Designing a nanobody against a Mn/Zn transporter ATPase

The target is the ATPase component of a Mn/Zn ABC-type transporter from Petrotogaceae. The site consists mostly of loops and helices, where hydrophobic side chains lie among charged ones.

Target sequence: MKKEKVISVNNLNYSVEDNEILKFITFDIYKKDFVGIIGPNGAGKSTLIKILIGEIENYQGKVEINGKIGYVPQKDEFDRTFPIKAYEVVLMGMYKSVGLLKRYKKSDIEKVRETMKKLNIEYLFDRNVGKLSGGEYQKVSLARALVSDPDILILDEPEAGVDKKGQNMIYDILERLNDELGLTIILVSHDISMVVKKTNKVMCLNRTLHCHKNAIDVTADDLKNIYAEEMEILVHINQPLKVVSKND

Starting nanobody (VHH): QVQLVESGGGLVQAGGSLRLSCAASGSNVDNMINGWYRQAPGKERELVAAITYLGTLVYADSVKGRFTISRDNAKNTVYLQMNSLKPEDTAVYYCNFNLLLLIKNRFYYYAYWGKGTPVTVSS

All structures and binding effects described here come from computation, and none has been measured. Residues are numbered sequentially along each chain, without an antibody numbering scheme. Each trial starts from the best design so far and is compared with it.

1. Problem: In the binder's CDR2, Y53 rests against target I84, V98 and L101. Is Y to H at position 53 a good or bad idea for binding? Solution: A bad idea; predicted binding drops, and Y53 stays. The variant cannot be placed reliably on the target, so its contacts are unknown. A smaller, more polar ring probably suits these hydrophobic neighbors poorly.

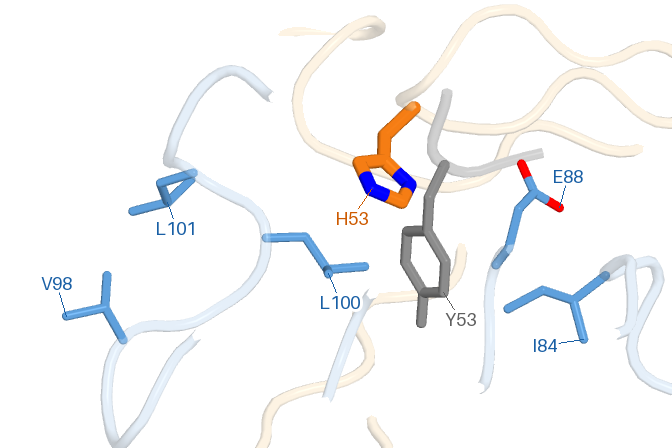
Y to H at position 53 near target I84, E88, V98 and L101, with the old side chain gray, the new one orange and target residues blue. In every panel, a dashed line is a polar contact in that particular model; a bond that most other predictions lack is treated as absent in the text.

2. Problem: Binder T52, also in CDR2, touches target E88 and hydrogen-bonds to it. Is binding weaker or stronger with T to Y at position 52? Solution: Weaker, by prediction, so T52 stays. No dependable bound structure emerges. Tyrosine also has a hydroxyl, but its long ring may overshoot target E88 and crowd the interface.

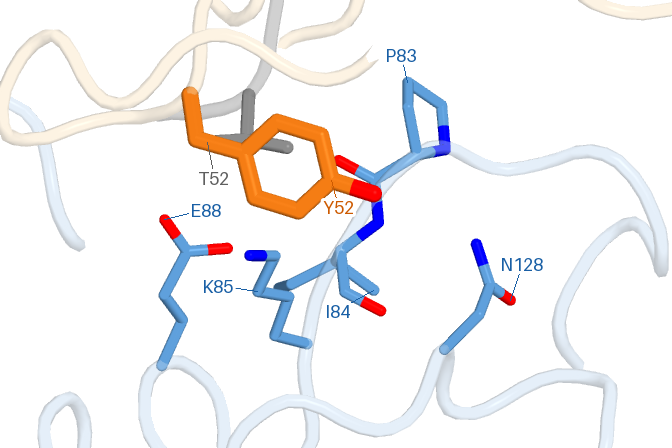
T to Y at position 52, with target P83, I84, K85 and E88.

3. Problem: Judge Y to F at position 53, which removes the hydroxyl from the ring lying against target I84, V98 and L101. Does binding drop? Solution: No, it is predicted to climb, and F53 is carried forward. The ring keeps target I84 and L101 and trades V98 for E88 and M92. Binder L47 gains target P83, while binder L54 loses its backbone hydrogen bond to target E88 and binder L100 leaves target F78 and M92. Of the three rings tried, the least polar seems to fit this largely hydrophobic patch best.

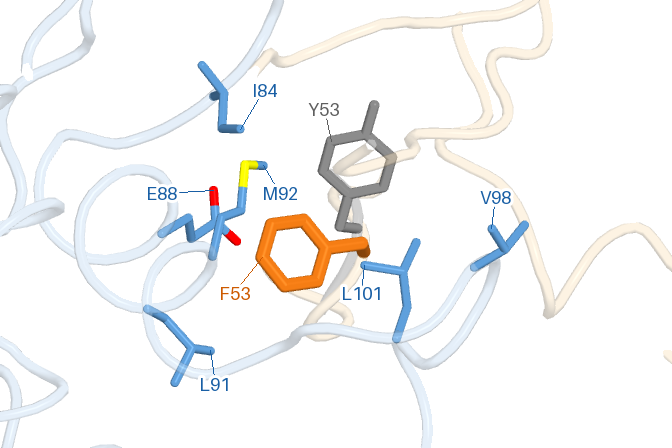
Y to F at position 53, with target I84, E88, M92, V98 and L101.

4. Problem: In CDR1, binder D30 forms a salt bridge with target K102. Is D to Y at position 30 a good or bad idea? Solution: A bad idea; modelled binding drops, and D30 stays. The variant's position on the target is uncertain, but losing the negative charge opposite the lysine is a plausible cause.

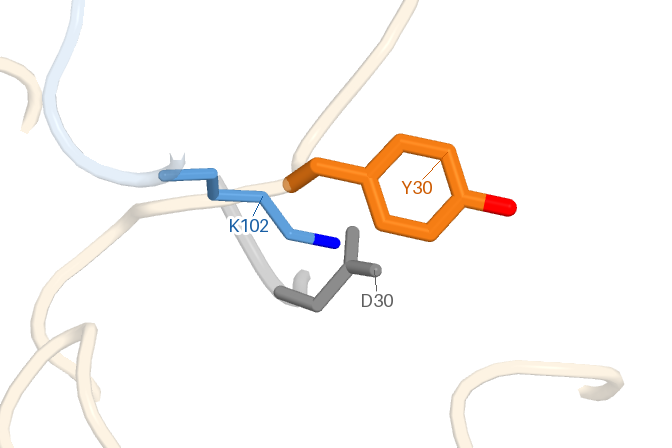
D to Y at position 30 beside target K102, with the variant overlaid on the earlier design's pose.

5. Problem: Binder I33, in CDR1, sits against F82 and P83 in a target loop. Is binding weaker or stronger with I to N at position 33? Solution: Far stronger in the prediction, and N33 is kept. It touches only target F82. Binder A50 also reaches that ring as binder N98, L100 and Y109 leave it, and binder L100 regains target F78 and M92. Asparagine may let the surrounding loops settle differently, though the contacts do not explain so large a gain.

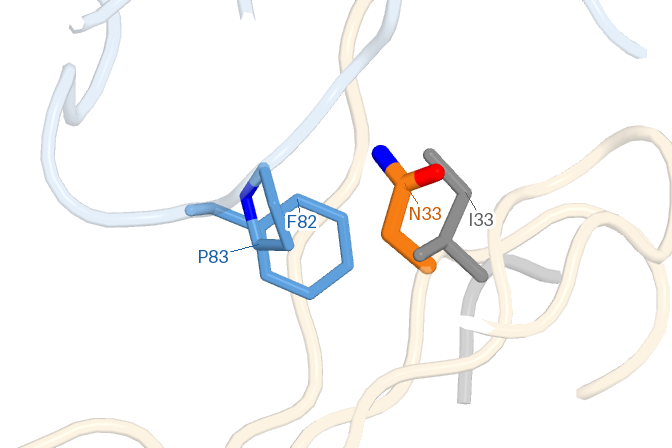
I to N at position 33, with target F82 and P83.

6. Problem: In CDR3, binder K104 touches target G54 and forms a salt bridge with target E57, while binder F107 lies against target M92 and R144. Judge K to Y at position 104 together with F to L at position 107: does binding drop? Solution: No, computed binding climbs, and both replacements are kept. Binder Y104 spreads over target I53, G54 and E55. Binder L107 retains target M92 and R144 and adds both packing and a backbone hydrogen bond with target D76. Binder D30 also gains a backbone hydrogen bond to target K102. These additions may outweigh the lost salt bridge, but neither replacement can be credited alone.

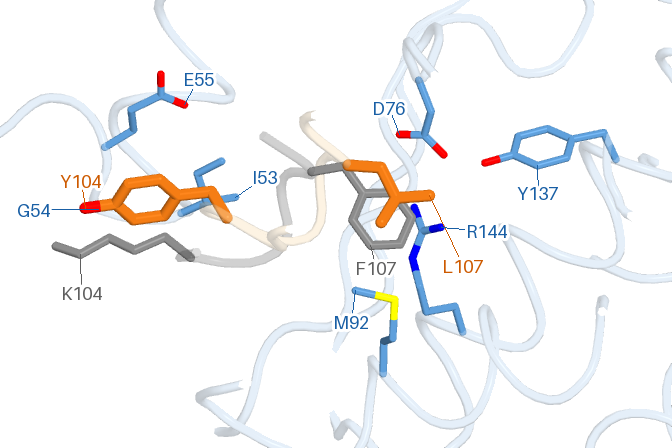
K to Y at position 104 and F to L at position 107, with target I53, G54, E55, D76, M92 and R144.

7. Problem: Binder N31, in CDR1, leans on target V98. Is N to T at position 31 a good or bad idea? Solution: Neither, really. Predicted binding holds about steady, and N31 stays. Threonine touches the same valine, suggesting that either small polar side chain can serve.

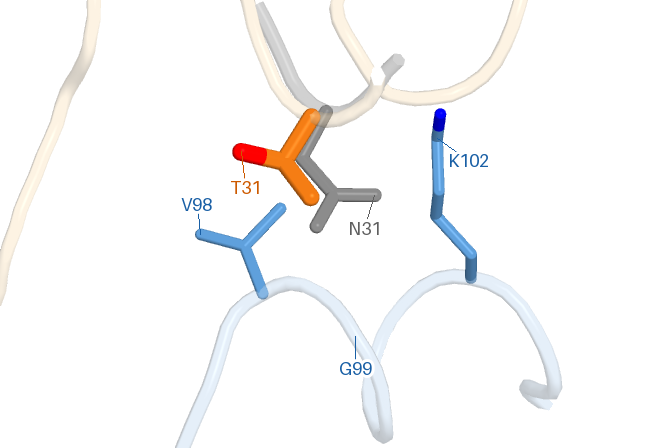
N to T at position 31, with target V98, G99 and K102.

8. Problem: Binder N33 touches target F82, and binder L102, in CDR3, touches target M92 and R144. Is binding weaker or stronger with N to T at position 33 plus L to M at position 102? Solution: It is predicted to be far weaker, and neither is kept. Binder T33 contacts target F82 and P83, as isoleucine does, while binder M102 keeps target M92 but trades R144 for G93. Binder D30, N31 and A50 lose interactions with target K102, V98 and F82, respectively. Threonine branches near the backbone like isoleucine, which may be unfavorable here, but the methionine could equally be responsible.

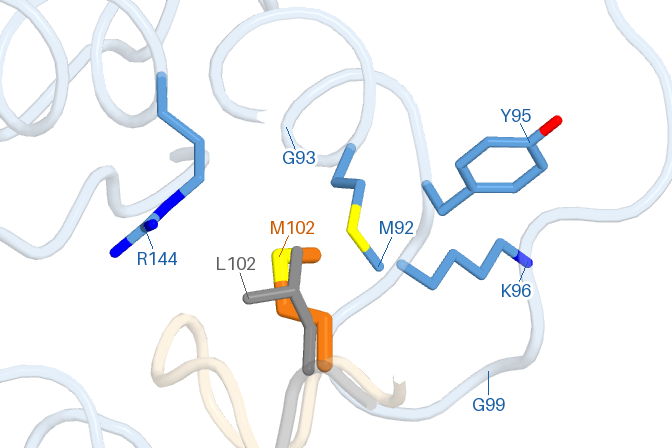
L to M at position 102, with target M92, G93 and R144.

9. Problem: Judge N to D at position 33, where the binder's amide meets target F82. Does binding drop? Solution: Yes, modelled binding drops sharply, and N33 stays. Aspartate still touches target F82, but binder T52 and L100 lose target I84. Since the two side chains have nearly the same shape, the likely cost is holding a negative charge against a hydrophobic ring, partly away from water.

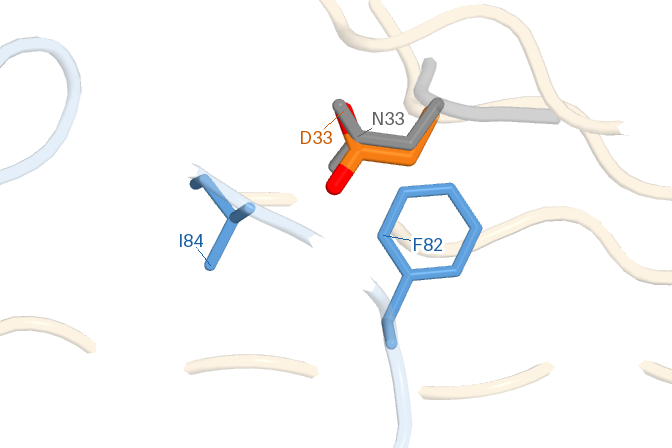
N to D at position 33, with target F82 and I84.

10. Problem: Binder Y108, in CDR3, only grazes target E77. Is Y to K at position 108 a good or bad idea? Solution: A good idea; predicted affinity rises, and K108 is carried forward. It forms a salt bridge with target E77, which also gains a hydrogen bond between its backbone and that of binder L107, plus contact with binder Y109. The charge pair seems to draw the two loops together.

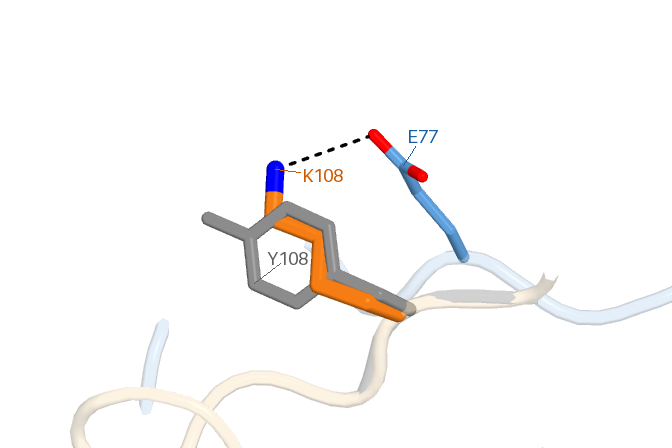
Y to K at position 108, with target E77.

11. Problem: Binder T56, in CDR2, rests on target K85 and hydrogen-bonds to target Y87 and E88. Binder N98, in CDR3, just brushes target F82. Is binding weaker or stronger with T to S at position 56 plus N to R at position 98? Solution: Far weaker, as computed, so both are discarded. Binder S56 keeps target K85 and E88 but loses the bond to Y87. Binder R98 lies against target D79 and F82, with a salt bridge to D79 and a hydrogen bond to T81. Meanwhile, binder Y37 and Y109 lose their hydrogen bonds to target T81 and D79, respectively. Either replacement could contribute to the loss.

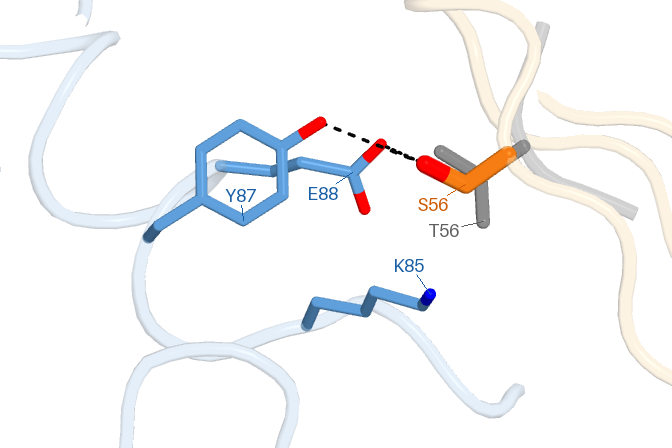
T to S at position 56, with target K85, Y87 and E88.

12. Problem: Binder V58, in CDR2, touches target P83. Binder N105, in CDR3, touches target Y71 and makes a backbone hydrogen bond to target R144. Judge V to W at position 58 with N to G at position 105: does binding drop? Solution: No, it is expected to hold about steady, and the best design so far is unchanged. Tryptophan still meets target P83, and glycine keeps the backbone bond while losing target Y71. New contacts from binder L100 and L107 to target F78 may offset the hydrogen bonds that binder Y37 and Y109 lose.

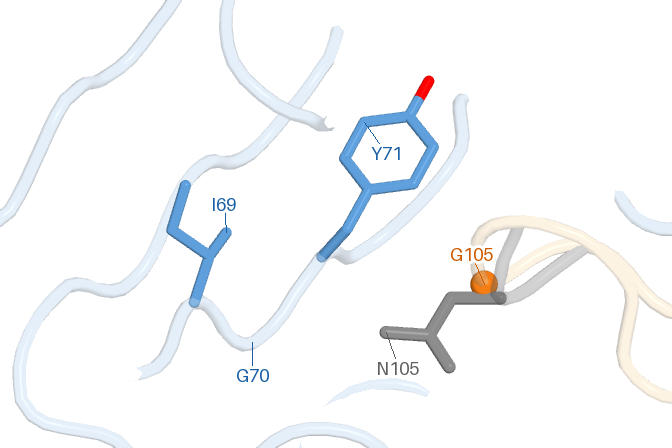
N to G at position 105, with target I69, G70 and Y71.

13. Problem: Binder N98 makes only glancing contact with target F82. Is binding weaker or stronger with N to R at position 98 alone? Solution: Weaker, by prediction, and N98 stays. Arginine again bonds to target D79 and T81 while binder Y109 and Y37 lose those partners, and binder D30 loses its backbone bond to target K102. The new salt bridge apparently displaces more than it supplies. The drop is smaller than in trial 11, suggesting that serine at position 56 adds a cost there.

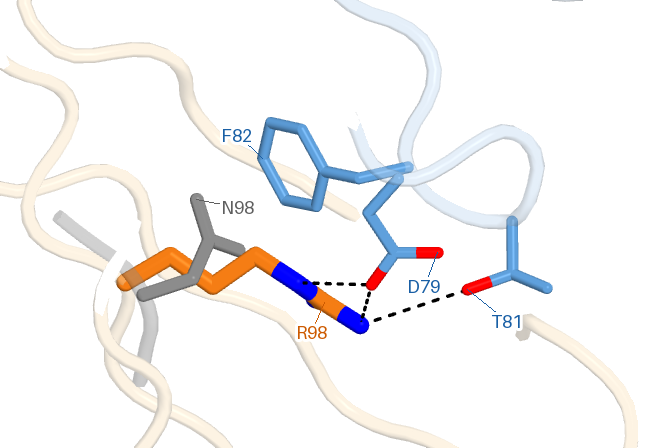
N to R at position 98, with target D79, T81 and F82.

14. Problem: Binder V58 sits on target P83, and binder N98 skims target F82. Is V to W at position 58 plus N to R at position 98 a good or bad idea? Solution: A bad idea; computed binding drops, and neither is kept. Tryptophan retains target P83, while arginine pairs with target D79 and touches F82. Binder K108 and Y109 gain interactions with target E77, but binder D30, N31 and Y37 lose theirs with target K102, V98 and T81, respectively. Given trial 13, arginine is the likelier cause.

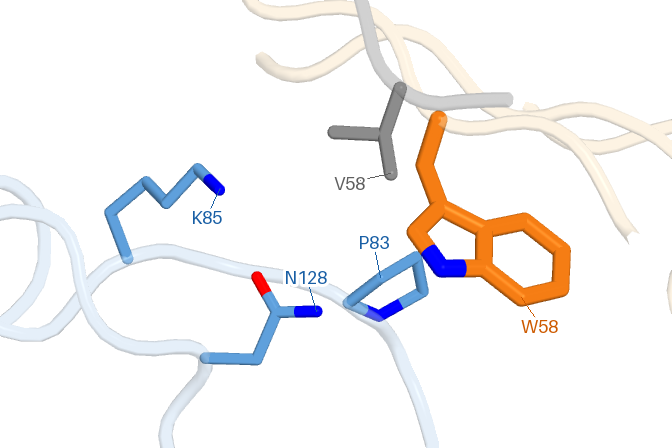
V to W at position 58, with target P83, K85 and N128.

The best design overall comes from trial 10. It carries I to N at position 33, Y to F at position 53, K to Y at position 104, F to L at position 107 and Y to K at position 108. It is predicted to bind far better than the starting nanobody, and its interface is modelled with confidence.

Final sequence: QVQLVESGGGLVQAGGSLRLSCAASGSNVDNMNNGWYRQAPGKERELVAAITFLGTLVYADSVKGRFTISRDNAKNTVYLQMNSLKPEDTAVYYCNFNLLLLIYNRLKYYAYWGKGTPVTVSS

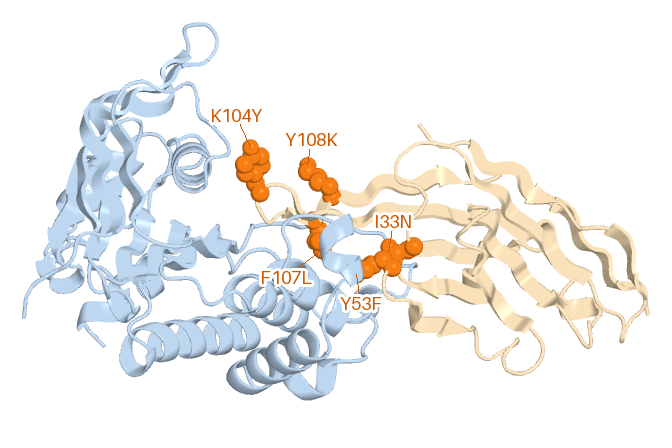
The whole final complex, with the target pale blue, the binder pale orange and side chains that differ from the start as orange spheres.

For this target, the predictions favor a nonpolar ring at binder position 53 against target I84, M92 and L101, and a neutral asparagine at binder position 33 beside target F82. They favor threonines at binder positions 52 and 56 to hydrogen-bond with target E88, and aspartate at binder position 30 near target K102. In CDR3, they favor a positive charge at position 108 facing target E77, and the combination of tyrosine at 104 over target G54 and E55 with leucine at 107 against target D76, M92 and R144. Binder positions 31, 58 and 105 appear more tolerant. In the binder, the predictions argue against tyrosine at 30 or 52, histidine at 53, a negative charge at 33, and an arginine at 98 that takes target partners away from existing hydrogen bonds.